Scientist: A tyrosine on an exposed strand marks this site on prefoldin subunit 1 from flowering plants (Mesangiospermae). The target sequence is: MASSSSATGTNLDLMKKVRSHEVAIAELSNLSSSRTVYQKNGNLFFRTTSQKATASEQKQLDSAKAKLEG

The starting minibinder, 87 residues long, is: DNTKYEVRVIADYDEKKGIGILIFIIFRDGEPAKRKVFEIPVEKEVDLGEDYRAFIKLVIEDEKEIEKMFEEIKNIHENFHREIRNQ

The predicted pose of the binder on its target:
């Protein structure tokens, strides 16, 4: 009645995404906010700043957390 | 066993030293298990194959999974090295 296998599987995937974004943000926080970093997208690396990369990770983290709560 | 392994990379380039920096984090079932920093000179090819395998083996015992992740890491290394050389 309360917990369902489908809901548990989806929540597990979302929890893994949240954890992955948290780890990435922690790694980026060890860098100066203006430092150039490269983010992988498919086979290509794109130059950005640590600040922009962190913002992107945070946005994805917030989205994943919202799905867990909703 | 149905253990799921993933690797993420954060890449940096120290232009003054001419050194690319790859930070690999291996995840086991969604949790970070091991992290290691590798330095890649921009001006020359280096073979880190043994170093990458040793790193992967800290987390993974299944040879099929080790080779699968090694191929992914090798591809990342080659693409990144090409990218920083083209800067």
């Amino acid at each position: 009645m309360a917990s369902s296998s489908s809901a548990t599987g989806t929540n597990l995937d979302l929890m893994k995404k949240v954890r992955s974004h948290e780890v990435a943000i922690a790694e980026l926080s060890n860098l100066s906010s203006s430092r150039t970093v490269y983010q992988k997208n498919g086979n290509l690396f794109f130059r950005t700043t640590s600040q922009k990369a962190t913002a992107s990770e945070q946005k994805q983290l917030d989205s994943a957390k919202a799905k867990l709560e909703g | 066993d149905n253990t799921k392994y993933e690797v993420r990379v954060i890449a940096d380039y120290d232009e003054k030293k001419g050194i690319g920096i790859l930070i690999f984090i291996i995840f086991r079932d969604g949790e970070p298990a091991k992290r290691k920093v590798f330095e890649i000179p921009v001006e020359k090819e280096v073979d880190l194959g043994e170093d990458y395998r040793a790193f992967i083996k800290l987390v993974i015992e299944d040879e099929k999974e080790i080779e699968k992740m090694f191929e992914e890491i090798k591809n990342i290394h080659e693409n990144f090295h090409r990218e920083i050389r083209n800067q």

Colleague: Every structure and outcome here is computed rather than measured, by comparing predicted interfaces. Each step mutates the binder and is judged against the parent, the best design so far.

Scientist: Binder Tyr13, on the first strand, rests against that tyrosine, target Tyr38. Would you keep Tyr13Leu or drop it?

Colleague: Either way; predicted binding hardly shifts, so the parent stays. Leucine still meets Tyr38, suggesting the contact needs no ring, and binder Glu15 gains a salt bridge to target Arg47.

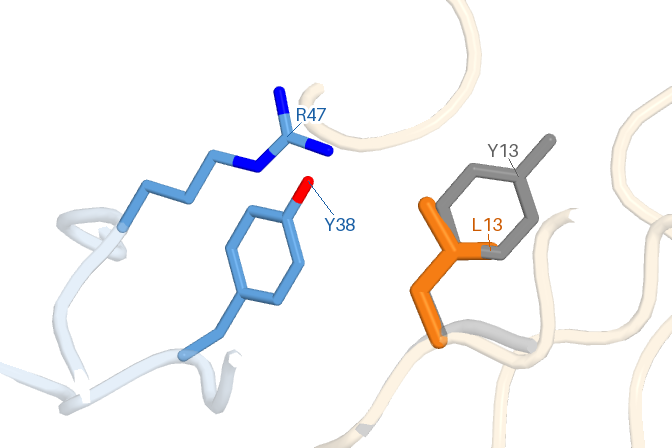
Tyr13Leu beside target Tyr38 and Arg47, with the old side chain gray, the new one orange and target residues blue. Here and below, any dashes link polar atoms that lie close in one sampled model; the text goes by what most predictions agree on, which may be fewer bonds.

Scientist: Phe27, on the binder's second strand, covers Ser20 and Val23 of a target helix. Is binding better with Phe27Asp?

Colleague: No, it is predicted to be worse, with no reliable placement of the binder. A short, charged side chain probably makes a poor cover for valine.

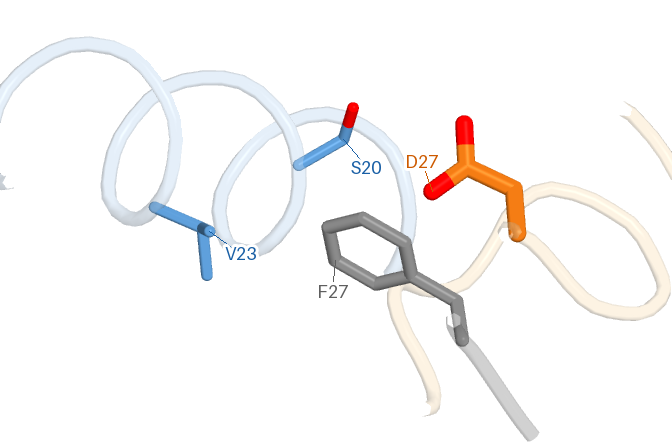
Phe27Asp beside target Ser20 and Val23.

Scientist: Over the same patch, does Phe27Trp weaken or strengthen the grip?

Colleague: It weakens the modelled grip. The arrangement is uncertain, but I infer that shape matters here as well as hydrophobicity.

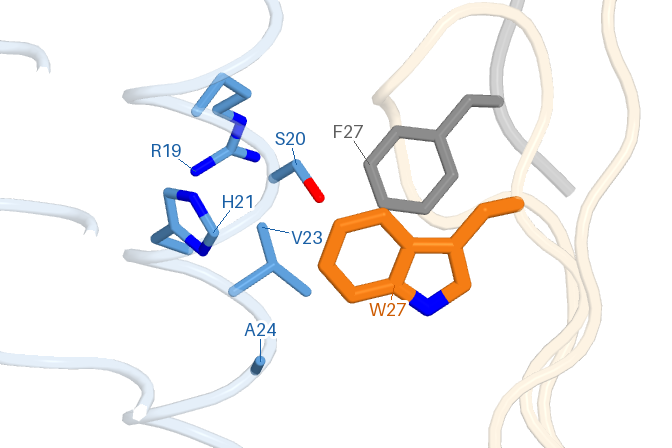
Phe27Trp with target Arg19, Ser20, His21, Val23 and Ala24.

Scientist: Glu83, on the binder's second helix, leans on target Tyr38. Should Glu83Val be avoided?

Colleague: Not necessarily; it is computed to be neutral, and the parent stands. Valine keeps that contact, though binder Tyr13 loses its own, so the charge seems dispensable.

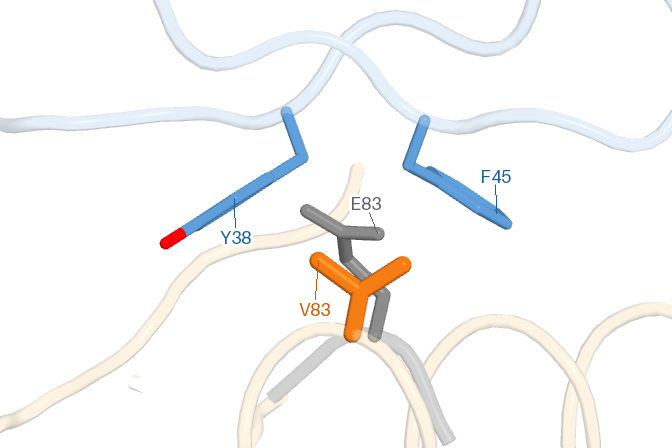
Glu83Val near target Tyr38 and Phe45.

Scientist: Ile25, on the binder's second strand, touches target Val23 and Glu27. Is Ile25Met favourable?

Colleague: No, the prediction is unfavourable, with no dependable docking. Flexible methionine may support the strand less well than a branched side chain.

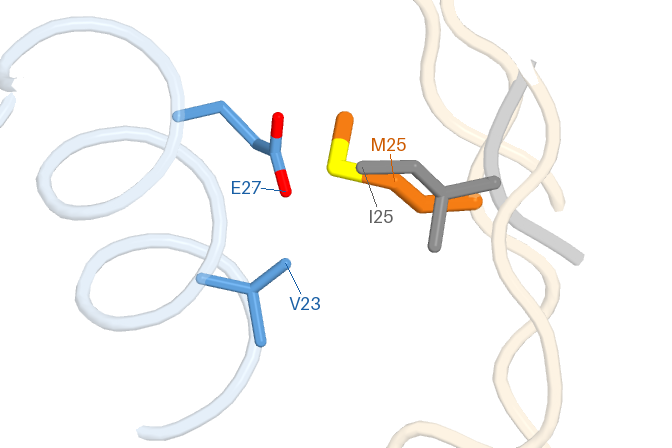
Ile25Met beside target Val23 and Glu27.

Scientist: Ile84, on the binder's second helix, only grazes target Tyr38. Would you keep Ile84Trp?

Colleague: Drop it; predicted binding suffers. The complex is too uncertain to read contacts from, though tryptophan might crowd the tyrosine.

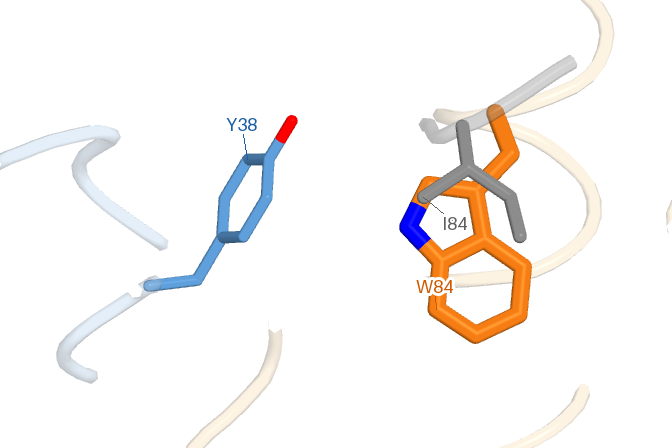
Ile84Trp near target Tyr38.

Scientist: On that helix, binder Phe80 lies against target Tyr38 and Phe45. Does Phe80Met bind better?

Colleague: No, worse in the prediction, which finds no convincing fit. The two target rings probably prefer a flat, rigid partner.

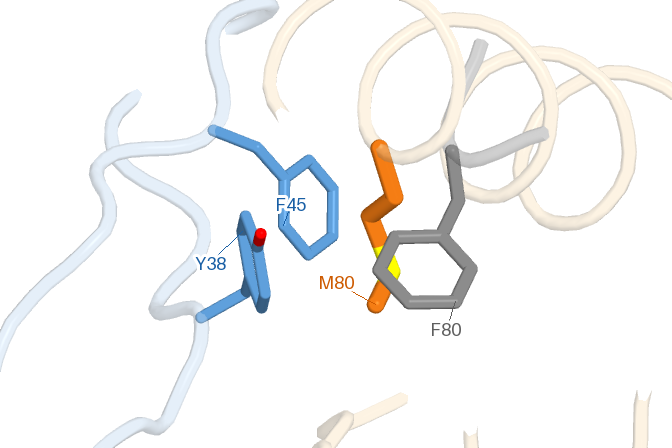
Phe80Met beside target Tyr38 and Phe45.

Scientist: Ile19, on the binder's second strand, has no lasting target contact. Does Ile19Leu weaken or strengthen the grip?

Colleague: Neither; the modelled grip is essentially unchanged, and the parent remains. Leucine also stays clear of the target, which may be why, although binder Glu31 stops resting on target Arg19.

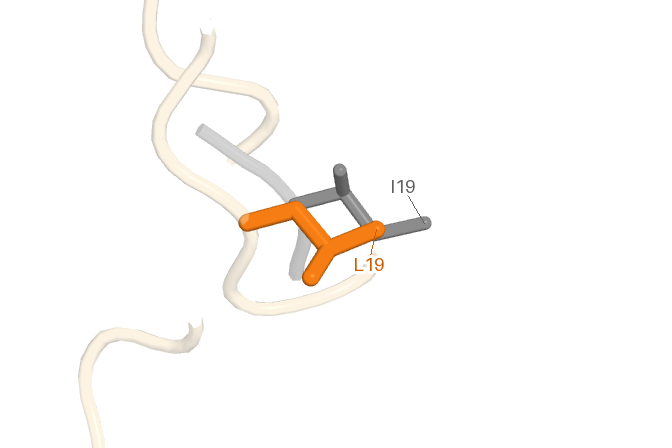
Ile19Leu, with no target residue close enough to draw.

Scientist: Pro32, on the binder's third strand, meets target Arg19 and Val23, while its terminal Gln87 brushes target Tyr38 and Arg47. Should Pro32Asp+Gln87Tyr be avoided?

Colleague: Yes, predicted binding drops, and the binder's position becomes unclear. Losing proline's nonpolar surface could be responsible, but the two effects cannot be separated.

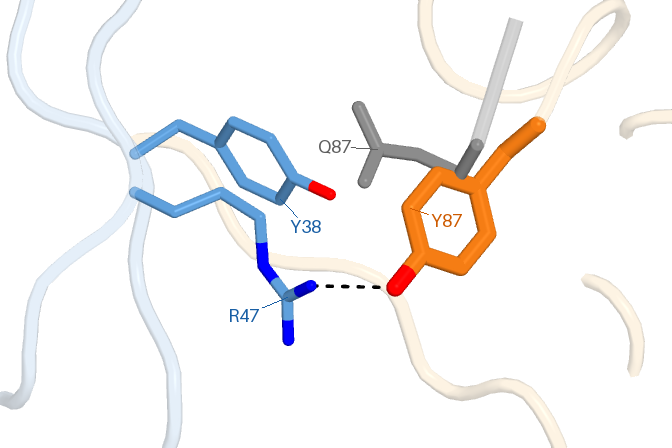
Gln87Tyr near target Tyr38 and Arg47.

Scientist: Ala11, on the binder's first strand, forms a backbone hydrogen bond with target Tyr38 and nestles against its ring and target Phe45. Is Ala11Trp favourable?

Colleague: No, it is computed to be unfavourable, and no trustworthy complex emerges. Such bulk probably keeps the strands from pairing.

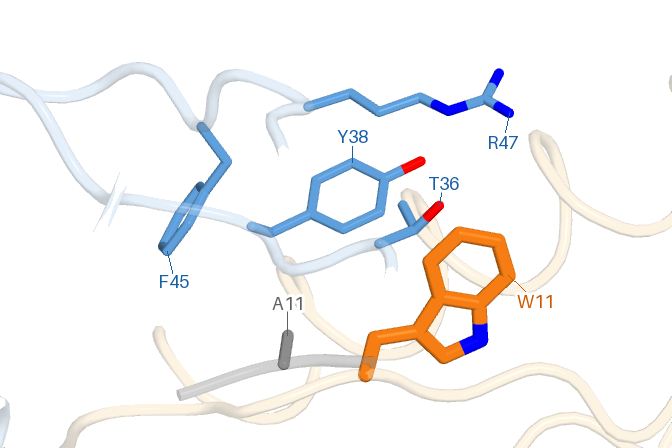
Ala11Trp among target Thr36, Tyr38, Phe45 and Arg47.

Scientist: Binder Arg8, on the first strand, hydrogen-bonds to target Ser20 and forms a salt bridge with target Glu57. Binder Ile23, on the second, skims target Glu27. Would you keep Arg8Thr+Ile23Tyr?

Colleague: Drop it; expected binding suffers, and the docking is unresolved. Threonine lacks arginine's reach and charge, but the added tyrosine could also be at fault.

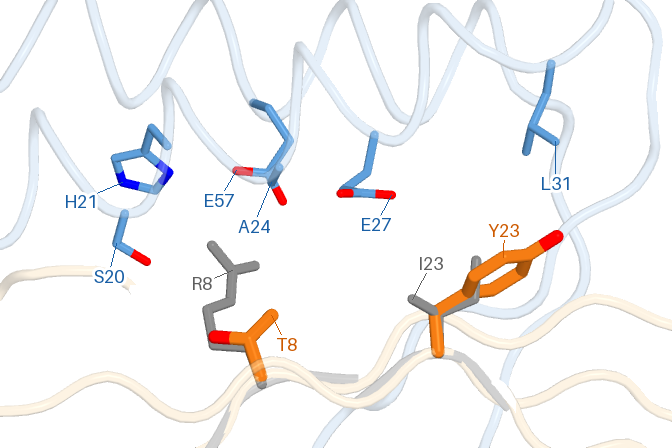
Arg8Thr+Ile23Tyr laid onto the parent's pose, with target Ser20, His21, Ala24, Glu27, Leu31 and Glu57.

Scientist: Asp12, on the binder's first strand, lies against target Arg35 in a salt bridge. Is binding better with Asp12Ala?

Colleague: Yes, it is predicted to be far better, and this becomes the parent. Alanine touches target Leu31, and binder Tyr13 gains a backbone hydrogen bond with target Thr36. Binder Ile10 and Ile21 reach target Ala24 and Arg35 respectively, while binder Val9 leaves target Lys40. A small nonpolar residue apparently lets the strands pair further, outweighing the salt bridge.

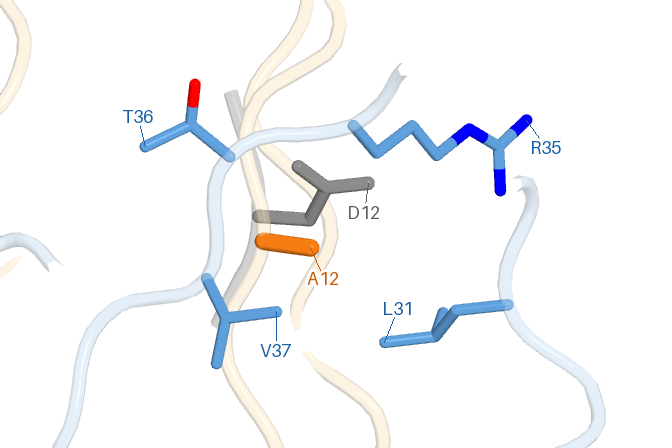
Asp12Ala with target Leu31, Arg35, Thr36 and Val37.

Scientist: In this parent, binder Phe27 still covers target Ser20 and Val23. Does Phe27Leu weaken or strengthen the grip?

Colleague: It weakens the predicted grip. Leucine keeps Ser20 but misses Val23, and binder Glu31 no longer leans on target Arg19. Phenylalanine seems to fit this patch better than smaller or larger replacements.

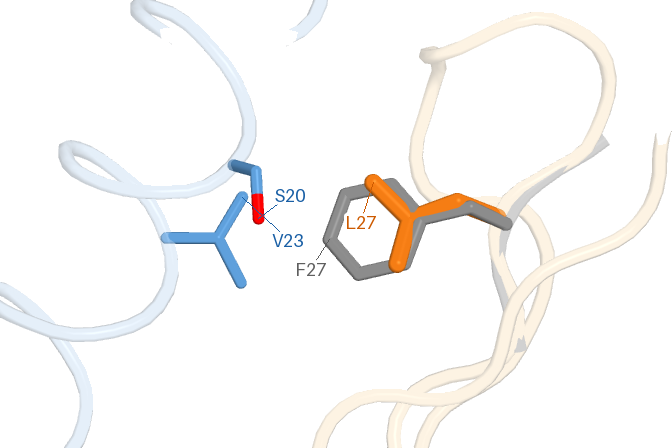
Phe27Leu beside target Ser20 and Val23.

Scientist: Binder Tyr13 now pairs with target Thr36 as well as touching target Tyr38. Should Tyr13Leu be avoided here?

Colleague: No, it boosts predicted binding and joins the parent. Leucine preserves both contacts, and binder Glu15 gains a hydrogen bond to Thr36. Since this mutation is neutral without Asp12Ala, its benefit may depend on the longer strand pairing.

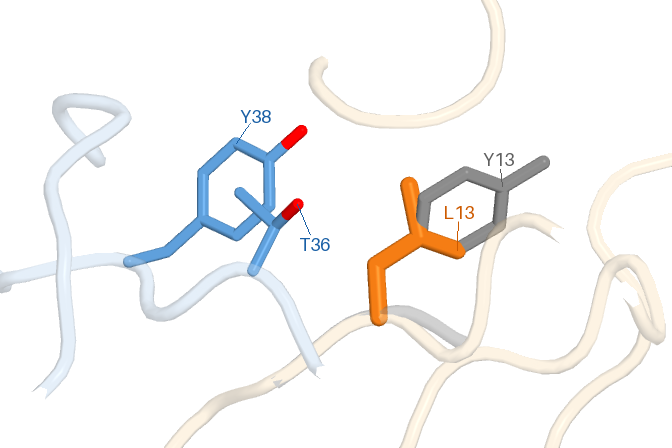
Tyr13Leu beside target Thr36 and Tyr38.

Scientist: Binder Ile10, on the first strand, contacts target Ala24, Glu27 and Leu28, and binder Phe27 covers target Ser20 and Val23. Is Ile10Val+Phe27Leu favourable?

Colleague: No, the prediction is strongly unfavourable. Valine retains its neighbours, but leucine hardly reaches Ser20, and binder Arg8 loses its hydrogen bond to that serine's backbone. Phe27Leu already hurts alone in the previous parent; shrinking both residues may loosen the hold on the helix further.

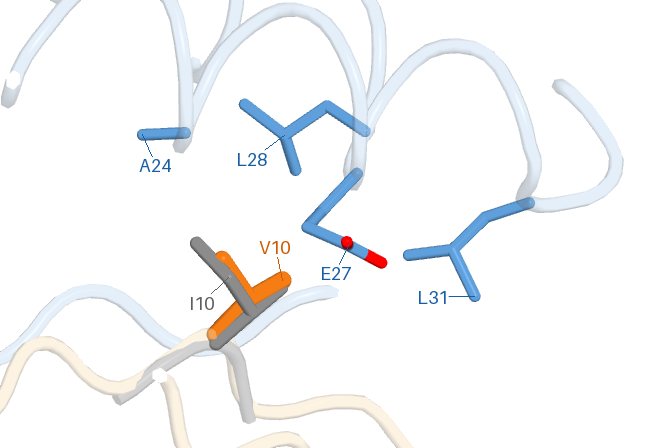
Ile10Val with target Ala24, Glu27, Leu28 and Leu31.

Scientist: Asp29, in a binder loop, just brushes target Lys16. Would you keep Asp29Leu?

Colleague: Drop it; predicted binding suffers badly. Leucine meets target Met15, Lys16 and Arg19, but the binder shifts, and its Ile10, Ala11 and Leu13 lose their packing against target Ala24, Phe45 and Tyr38 respectively. The new hydrophobic contact seems to draw it away from its central ones.

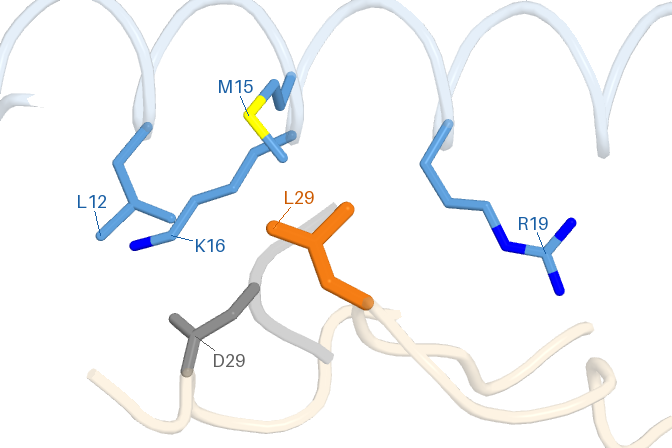
Asp29Leu with target Leu12, Met15, Lys16 and Arg19, the old binder laid onto the new pose.

Scientist: Neither Asp1, at the binder's tip, nor Glu6, on its first strand, contacts the target consistently. Does Asp1Ser+Glu6Ala bind better?

Colleague: Yes, better by prediction, and both pass into the parent. Serine lightly touches target Gly9, Asp13 and Lys16, while the new alanine stays clear. Binder Ala12 trades target Leu31 for target Arg35 and Val37. That arginine gains a hydrogen bond with binder Leu13's backbone but loses binder Asp14 and Ile21. Less negative charge near target Asp13 may help, though neither mutation can be credited alone.

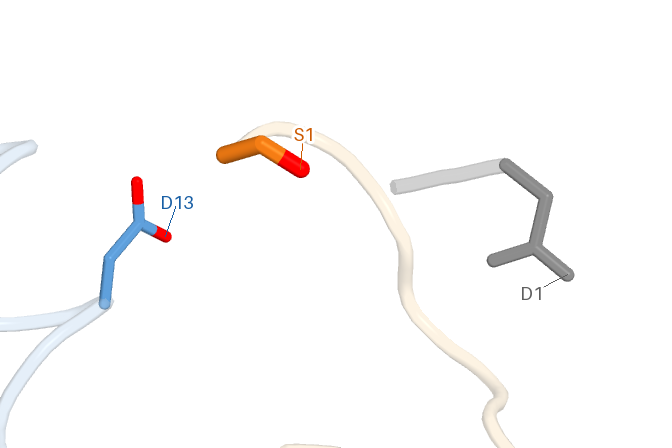
Asp1Ser near target Asp13, the old binder laid onto the new pose.

Scientist: Binder Ile25 sits against target Val23 and Glu27, while binder Glu78, on the second helix, has no regular target partner. Does Ile25Val+Glu78Lys weaken or strengthen the grip?

Colleague: Neither; the computed grip is about the same, so the parent stays. Valine keeps only Val23, while binder Val9 reaches target Lys40 and binder Asn75 hydrogen-bonds to target Asn43. Valine's branching may preserve what methionine does not, though the accompanying lysine clouds that comparison.

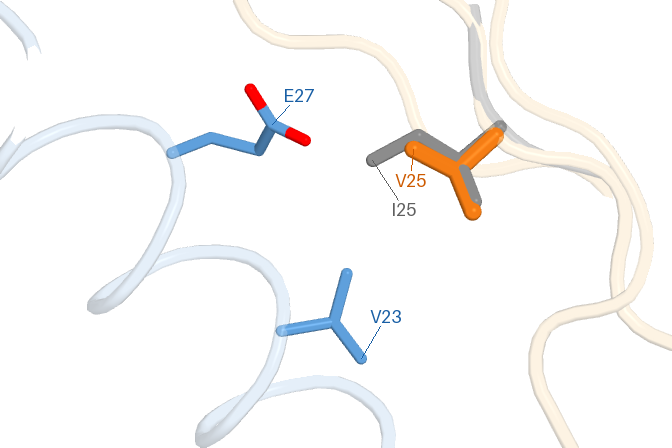
Ile25Val beside target Val23 and Glu27.

Scientist: Which design ranks best overall?

Colleague: The one carrying Asp1Ser+Glu6Ala+Asp12Ala+Tyr13Leu, which has a confidently modelled interface and is predicted to bind far better than the start: SNTKYAVRVIAALDEKKGIGILIFIIFRDGEPAKRKVFEIPVEKEVDLGEDYRAFIKLVIEDEKEIEKMFEEIKNIHENFHREIRNQ

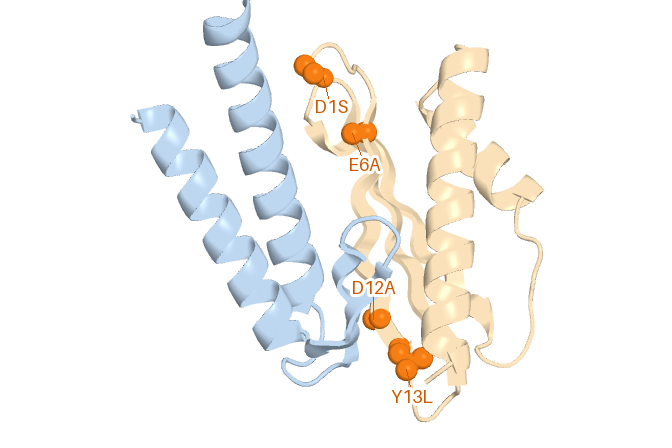
The final complex, target pale blue and binder pale orange, with side chains that differ from the start as orange spheres.

Scientist: What does this target want from a binder?

Colleague: The predictions favour a binder strand paired with the backbone of target Thr36 and Tyr38, with small alanines at binder positions 11 and 12, followed by leucine. Target Tyr38 and Phe45 suit an aromatic partner, binder Phe80.

Along the target helix, they favour binder Ile10, a branched hydrophobic residue at position 25 and phenylalanine at 27, with binder Pro32 helping to cover target Val23. Around this, binder Arg8, Glu15, Glu31 and Arg35 form salt bridges with target Glu57, Arg47, Arg19 and Glu27 respectively, and a less acidic binder N-terminal region appears helpful.

On the binder, the predictions argue against tryptophan at 11 or 84, methionine at 25 or 80, aspartate at 12, resizing Phe27, and a leucine at 29 that gains peripheral contacts while central ones are lost.